The target was the bacterial protein GrpE.

Target sequence: MKKDKIKNKEIVAELKGQLARALADYDNLRKRTEEERQALYKYSSQRIIARFLPLFDMFEAAQNHINDSGLAIAIKECRDLLKEEGVNEIQAGEGEQFDENTQDVVEVVEGGQKGKIKEVVLKGYKYSDGYIIRHAKVKVYGGLTEKQKDENIKKEEKNNG

Starting minibinder: MSSDEEEKKEEKEAIFRAMFRRFARMFSSSSDDPDFDPGDDDSFSLFPRVRKAFRRFEKNPDPELTFAEFLKVFVELFRELLRRPRR

Co-folded model of the target and the binder:
């Protein structure tokens, strides 16, 4: 009778441990499943946005040329829609430092201050959390060539001398 | 109509046609079937309106009216696609 009572107590303790482990495993799976579902949702919207961005680029390029009031309104509405989805333009502008995490170099231009952006060729877009939909495409300065450096050194020596 | 105004109208028509072509290609890229009509794809409820605007432009081009209608439909399609994740 004592032996049976001890054995039953050990079985109950084992079952409680198994239940606790199963509940923890379930909770971990539930969290992982929800995270995966949220990522798929966000990922799906990313694909839709990425397919629309080339059309939006065409709108903006056209507007710079024709300056139509109706097109300006449509562009603004599209920008507002992107902002509502948490999508922001990647910061990139002439004279700013090149950022390899958010920008791609499409051309290195001779001269200028090395690593500075000369021109933004294509706008980039990212979610507010930093997830990149499309990198900005930029032209950057490569710095002075050997010849240009020699000319600057010669010019500076003349002024000092 | 002045020469500058006619040049801007022709440029608008060229841009409009290029935008429609790019947009139509986006919906037709999923099929090589010669009988496939991208306008029959029910995945985007606003696509028939875009096709209708394009056909109206092809037959009786009034770029100011058709351009405005296209822009309106395009924004609405973009809004719908962003607000309607598949669940």
């Amino acid at each position: 009778m004592k032996k049976d009572k001890i054995k039953n107590k050990e079985i109950v303790a084992e079952l409680k441990g198994q239940l606790a482990r199963a509940l923890a495993d379930y909770d971990n799976l539930r969290k992982r499943t929800e995270e995966e579902r949220q990522a798929l949702y966000k990922y799906s919207s990313q694909r839709i946005i990425a397919r629309f961005l080339p059309l939006f680029d065409m709108f903006e390029a056209a507007q710079n040329h024709i300056n139509d009031s109706g097109l300006a309104i449509a562009i603004k509405e599209c920008r507002d829609l992107l902002k509502e989805e948490g999508v922001n333009e990647i910061q990139a502008g002439e004279g700013e430092q090149f950022d390899e995490n958010t920008q791609d170099v499409v051309e290195v231009v001779e001269g200028g201050q090395k690593g500075k952006i000369k021109e933004v060729v294509l706008k980039g877009y990212k979610y507010s959390d930093g997830y990149i939909i499309r990198h900005a495409k930029v032209k950057v300065y490569g710095g002075l060539t050997e010849k240009q450096k020699d000319e600057n050194i010669k010019k500076e020596e003349k002024n000092n001398g | 109509m002045s020469s500058d105004e006619e040049e801007k109208k022709e440029e608008k028509e060229a841009i409009f046609r290029a935008m429609f072509r790019r947009f139509a290609r986006m919906f037709s890229s999923s099929s090589d079937d010669p009988d496939f009509d991208p306008g029959d794809d029910d995945s985007f409820s606003l696509f028939p309106r875009v096709r209708k605007a394009f056909r109206r432009f092809e037959k009786n081009p009034d770029p100011e009216l058709t351009f405005a209608e296209f822009l309106k439909v395009f924004v609405e399609l973009f809004r719908e696609l962003l607000r309607r994740p598949r669940r």

All structures and outcomes described here came from computation, and no affinity was measured.

## Variant 1: Ala18, Phe23 and Leu82

The first variant combined p.Ala18Leu, p.Phe23Trp and p.Leu82His. In the starting binder, Ala18 grazed target Met58, Phe23 met target Leu55, and Leu82 lay against target Ile49, Leu81 and Glu85. In the prediction, this variant seemed to bind far less strongly than the start. No reliable pose emerged; crowding by larger side chains, or a polar histidine among aliphatic ones, may have been responsible.

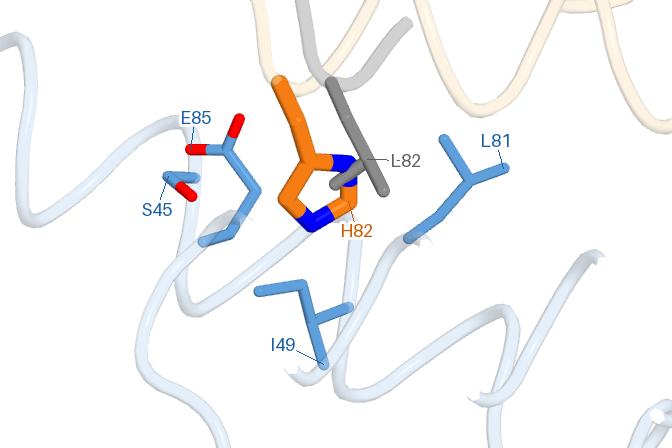
The p.Leu82His site, with the old side chain gray, the new one orange, and target Ile49, Leu81 and Glu85 blue. Here and below, any dashes link polar atoms that lie close in one sampled model; the discussion ignores those that don't recur across predictions.

## Variant 2: Met19, Leu71 and Phe78

Next came p.Met19Tyr, p.Leu71Glu and p.Phe78Trp. Binder Met19 and Leu71 both touched target Phe59, while Phe78 met target Phe52, Leu81 and Leu82. The mutations severely compromised predicted affinity, leaving no dependable complex. Burying a glutamate was plausibly costly, although either enlarged side chain could also have clashed.

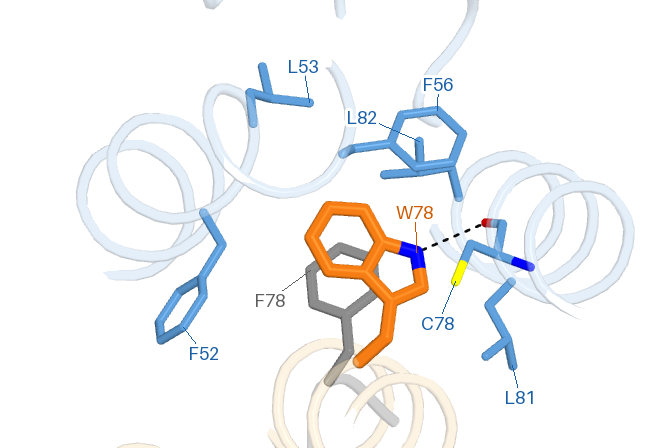
Mutation p.Phe78Trp beside target Phe52, Leu81 and Leu82.

## Variant 3: Met26, Leu71 and Phe78

This variant carried p.Met26Phe, p.Leu71Ile and p.Phe78Leu. Binder Met26 touched target Arg51 and Phe52, and the other two covered hydrophobic surface around target Phe59 and Phe52. The computed annotation was affinity-neutral, so the starting design stayed. The pose shifted: Phe26 reached target Leu55, while Ile71 and Leu78 kept some former partners. Preserving hydrophobic character probably allowed this adjustment.

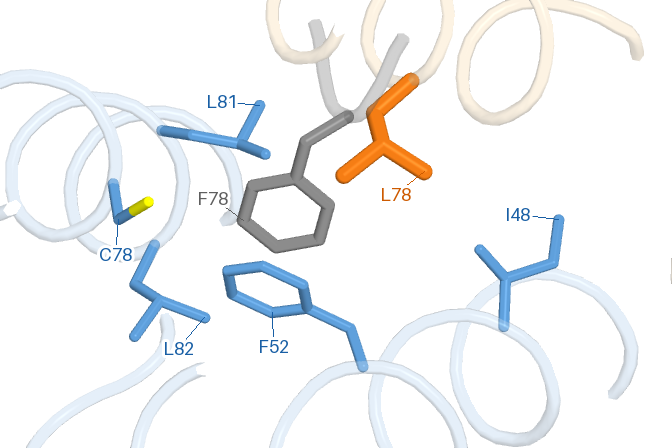
Mutation p.Phe78Leu with target Phe52, Cys78 and Leu81.

## Variant 4: Glu11 and Phe23

Both p.Glu11Lys and p.Phe23Tyr fell in binder helix 1, where Glu11 hydrogen-bonded to target His65 and Phe23 contacted target Leu55. The modelled variant seemed to bind less strongly than the best design so far. Lys11 found no lasting partner, whereas Tyr23 still met Leu55. The lost hydrogen bond or the added hydroxyl could explain the decline.

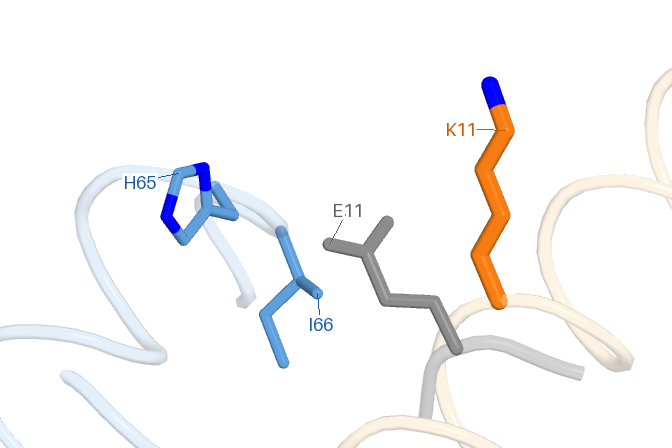
Mutation p.Glu11Lys near target His65 and Ile66.

## Variant 5: Phe74 and Phe78

In helix 3, p.Phe74Tyr accompanied p.Phe78Leu. Both original rings touched target Phe52, and Phe74 also met target Leu55 and Phe59. The pair compromised predicted affinity. Both replacements reached target Cys78, but the pose moved and helix 1 lost contacts. Since Leu78 had appeared in a neutral variant, the tyrosine hydroxyl was the likelier cause, though it was not tested alone.

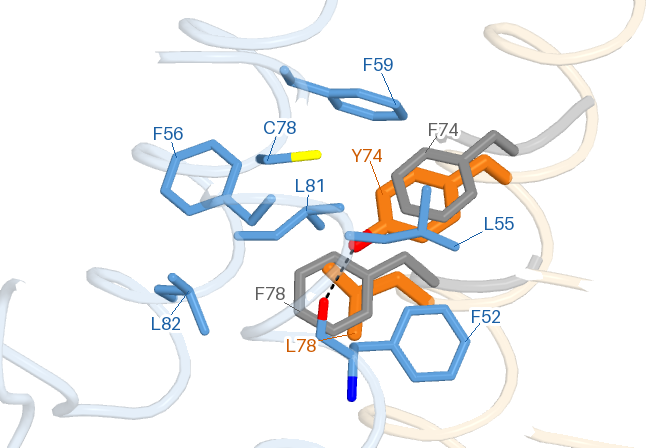
Mutations p.Phe74Tyr and p.Phe78Leu among target Phe52, Phe59 and Cys78.

## Variant 6: Ile15, Leu71 and Phe74

Here p.Ile15Val joined p.Leu71Ile and p.Phe74Gln. Binder Ile15 rested on target Ala62 and Ile66, and the other two shared target Phe59. The computed annotation was strongly affinity-reducing, with no trustworthy pose. Placing a polar amide against a hydrophobic patch was a plausible cause.

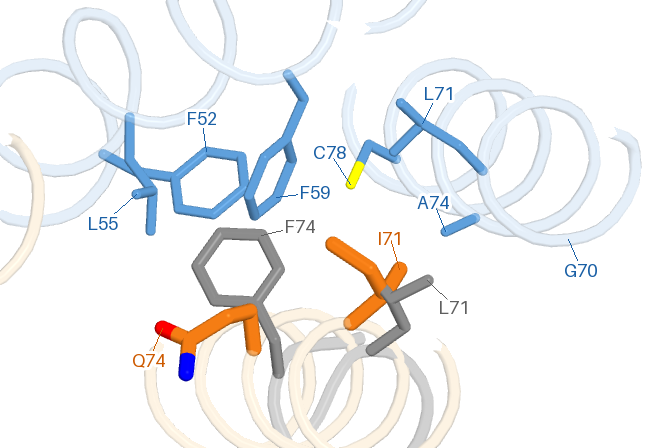
Mutations p.Leu71Ile and p.Phe74Gln with target Phe52, Leu55, Phe59 and Ala74.

## Variant 7: Glu11, Arg22 and Phe67

The mutations were p.Glu11Met, p.Arg22Ser and p.Phe67Glu. Glu11 bonded to target His65, Arg22 lay across target Leu55 and Met58, and Phe67 brushed target Asp68. The variant was predicted to bind about as strongly as the best design so far and was not kept. The replacements made little or no contact, but binder Glu64 no longer sat near target Asp68. Reduced repulsion may have offset the losses, or those contacts mattered little.

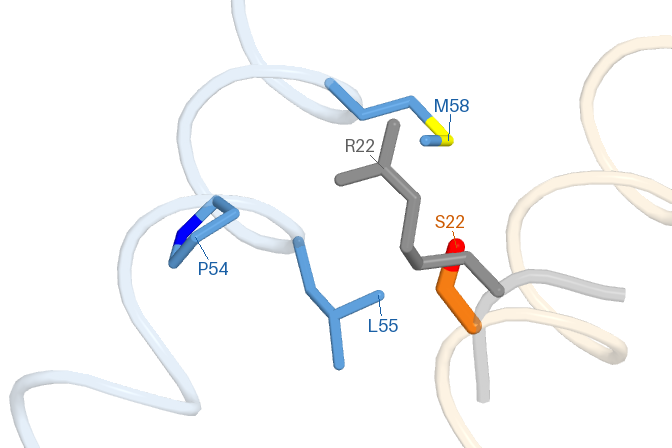
Mutation p.Arg22Ser opposite target Pro54, Leu55 and Met58.

## Variant 8: Phe74, Phe78 and Leu82

Together, p.Phe74Val, p.Phe78Gln and p.Leu82Gln altered successive turns of helix 3 that covered target Phe59, Phe52 and Ile49. They greatly compromised computed affinity, and the binder could not be placed reliably. One smaller and two polar side chains presumably removed too much hydrophobic surface.

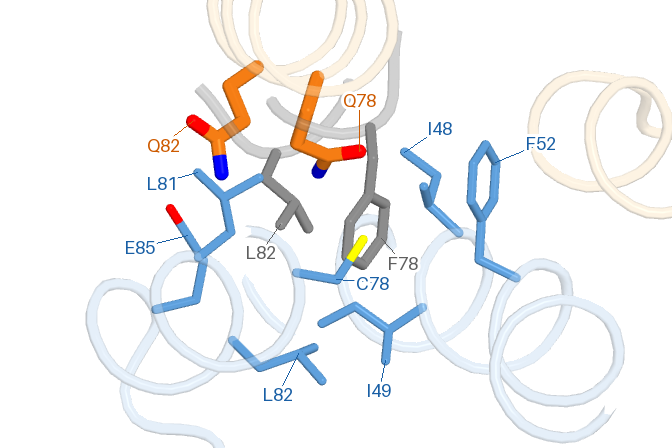
Mutations p.Phe78Gln and p.Leu82Gln, superimposed on the earlier pose, with target Ile49, Phe52 and Leu81.

## Variant 9: Ser30 and Pro38

Mutations p.Ser30Val, in helix 1, and p.Pro38Leu, in a loop, replaced residues without persistent target contacts. In the model, the variant seemed to bind more strongly, and it became the best design so far. Val30 only grazed target Arg51, and Leu38 had no stable partner. Elsewhere, Ser29 hydrogen-bonded to Arg51 as Met26 lost its bond, Phe16 reached target Ile66, and Met19 reached target Leu71. Binder Glu64 also no longer lay near target Asp68. The benefit was probably indirect and could not be assigned to either mutation.

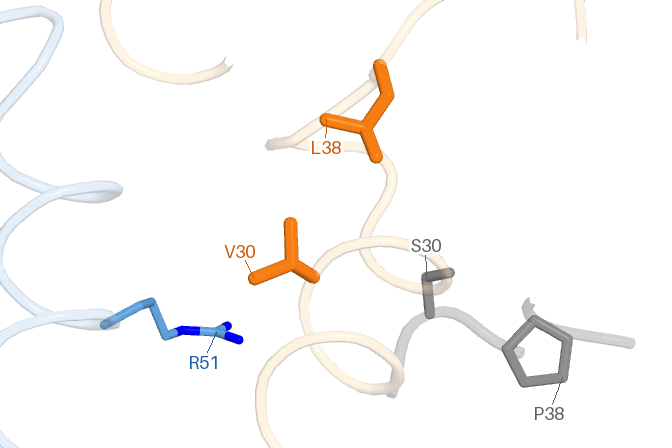
Mutations p.Ser30Val and p.Pro38Leu with target Arg51, the old binder superimposed on the new pose.

## Variant 10: Asp33, Phe74 and Leu77

On this new background came p.Asp33Gln, p.Phe74Leu and p.Leu77Thr. Asp33 formed a salt bridge with target Arg51, while Phe74 and Leu77 shared target Phe52. The predicted annotation was affinity-reducing. Gln33 and Thr77 disengaged, and Leu74 retained only target Phe59, suggesting costs in both charge pairing and packing.

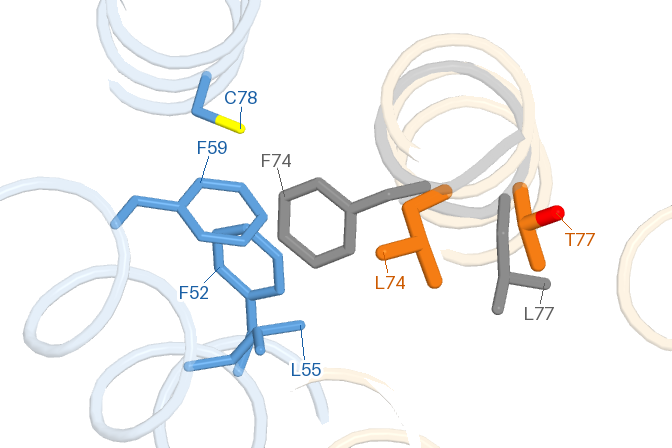
Mutations p.Phe74Leu and p.Leu77Thr beside target Phe52, Leu55 and Phe59.

## Variant 11: Phe23, Phe36 and Arg79

This variant combined p.Phe23Tyr, p.Phe36Leu and p.Arg79Asn. Phe23 met target Leu55, loop residue Phe36 touched target Arg47, Ile48 and Arg51, and Arg79 paired with target Glu77. The mutations sharply compromised predicted affinity. Leu36 lost Ile48 and Asn79 lost the salt bridge, although Arg83 gained one with target Glu84. Tyr23 reached target Phe59, possibly burying its hydroxyl unfavorably.

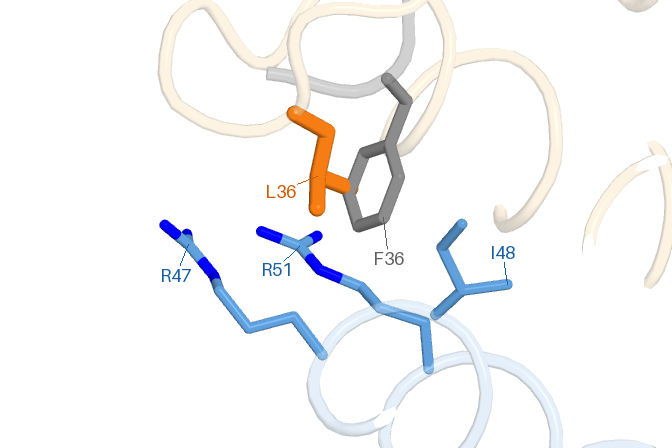
Mutation p.Phe36Leu against target Arg47, Ile48 and Arg51.

## Variant 12: Phe23, Phe70 and Phe74

Mutations p.Phe23Trp, p.Phe70Ala and p.Phe74Tyr changed rings gathered around target Leu55 and Phe59. The variant was expected to bind far less strongly than the best design so far. Trp23 kept Leu55, but Ala70 lost Phe59 and Tyr74 lost Leu55. The aromatic cluster had probably lost its close fit.

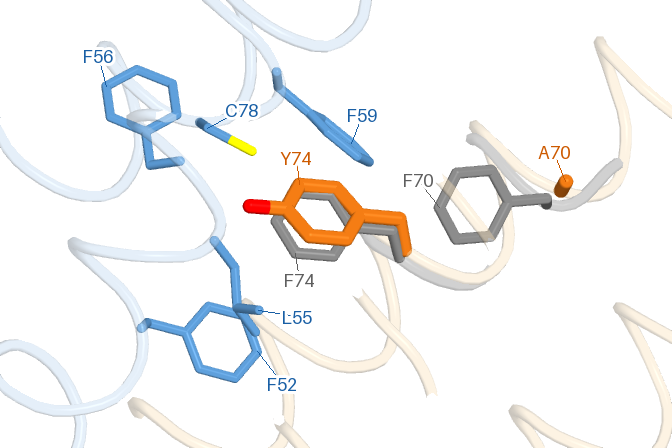
Mutations p.Phe74Tyr and p.Phe70Ala with target Phe52, Leu55 and Phe59.

## Variant 13: Asp33 and Leu71

Next, p.Asp33Glu accompanied p.Leu71Ser. Asp33 paired with target Arg51, and binder Leu71 sat among target Phe59, Gly70, Leu71 and Ala74. The computed annotation was strongly affinity-reducing. Glu33 lost the salt bridge despite keeping its charge, suggesting that geometry mattered. Ser71 scarcely reached the target, probably leaving a hydrophobic hollow unfilled.

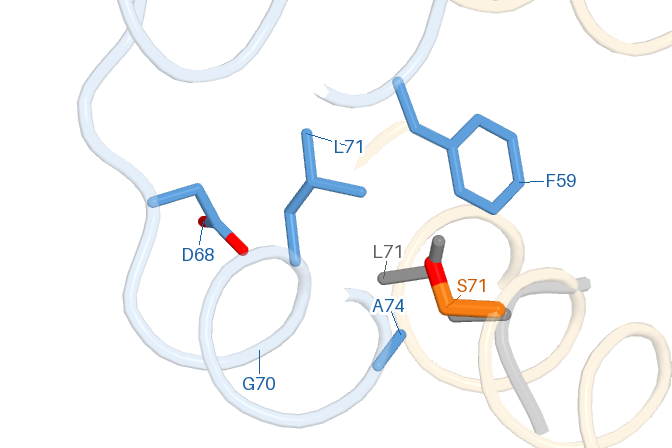
Mutation p.Leu71Ser among target Phe59, Gly70, Leu71 and Ala74.

## Variant 14: Met19 and Arg84

This pair was p.Met19Asp and p.Arg84Met. Met19 nestled against target Met58, Phe59 and Leu71, whereas Arg84 had no regular target partner. The mutations heavily compromised modelled affinity, and no credible pose remained. Stripping water from an aspartate to bury it was the likeliest penalty.

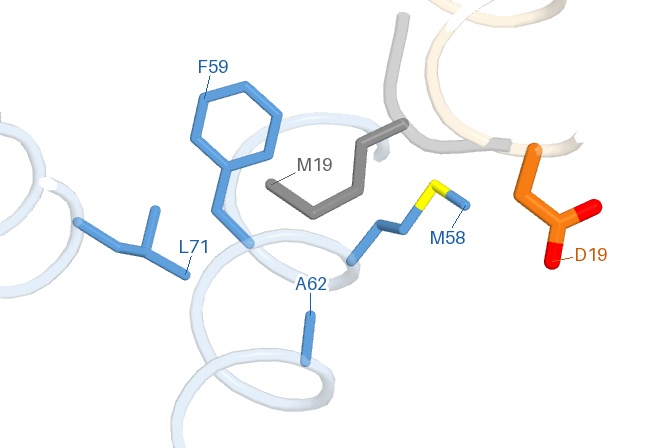
Mutation p.Met19Asp, overlaid on the earlier pose, with target Met58, Phe59 and Leu71.

## Variant 15: Glu13, Arg79 and Pro85

Of the residues changed by p.Glu13Ala, p.Arg79Ala and p.Pro85Leu, only Arg79 was consistently engaged, with target Glu77 and Leu81. The modelled variant seemed to bind more strongly and became the best design so far. Ala13 stayed outside the interface, and Ala79 kept target Leu81 without the salt bridge. Leu85 touched target Ile48 and made a backbone hydrogen bond to target Ser44. Replacing proline, which lacks an amide hydrogen, may have helped the end of helix 3 settle.

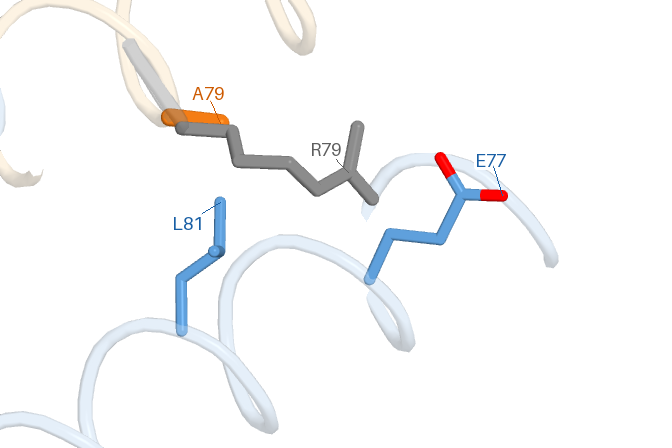
Mutation p.Arg79Ala near target Glu77 and Leu81.

## Variant 16: Lys12, Phe16 and Ala68

To that design were added p.Lys12Arg, p.Phe16Leu and p.Ala68Gln. Lys12 touched target Ile66 and paired with target Asp68, while the others lacked stable contacts. The predicted annotation was affinity-enhancing, and all three were kept. Arg12 preserved both interactions and hydrogen-bonded to the Ile66 backbone, Leu16 brushed Ile66, and Gln68 hydrogen-bonded to Asp68. This richer polar network probably helped, as may a new salt bridge from binder Arg86 to target Glu84.

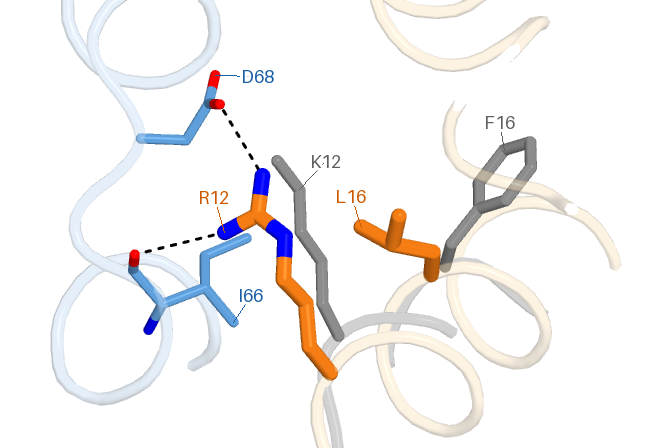
Mutations p.Lys12Arg and p.Phe16Leu beside target Ile66 and Asp68.

## What the predictions favored

The overall best design combined the mutations of variants 9, 15 and 16 and was predicted to bind far more strongly than the start.

Final sequence: MSSDEEEKKEERAAILRAMFRRFARMFSSVSDDPDFDLGDDDSFSLFPRVRKAFRRFEKNPDPELTFQEFLKVFVELFAELLRRLRR

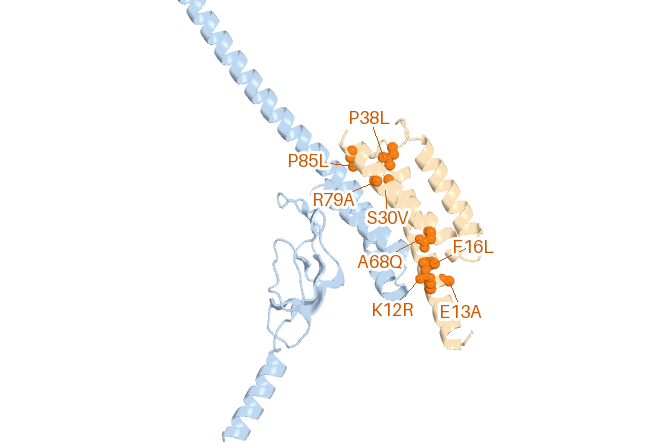
The final complex, with the target pale blue, the binder pale orange, and side chains differing from the start as orange spheres.

The predictions favored a hydrophobic binder face over target Ile48, Ile49, Phe52, Leu55, Phe59 and Leu81. It used phenylalanines at binder positions 23, 36, 70, 74 and 78, with nonpolar Met19, Leu71, Leu77, Leu82 and Leu85. Isoleucine at 71 and leucine at 78 were tolerated in one combination. Around this core, the favored design placed polar partners: Arg12 and Gln68 for target Asp68, Ser29 and Asp33 for target Arg51, Asp35 for target Arg47, and Arg86 for target Glu84 and Glu85.

Because mutations always came in groups, rules for single positions remained inferences. Binder Glu11, Arg22 and Arg79 appeared replaceable in some combinations. The predictions argued against charged or polar side chains in the core, against replacing Phe23 or Phe74 even with tyrosine, and against assuming that glutamate could stand in for Asp33.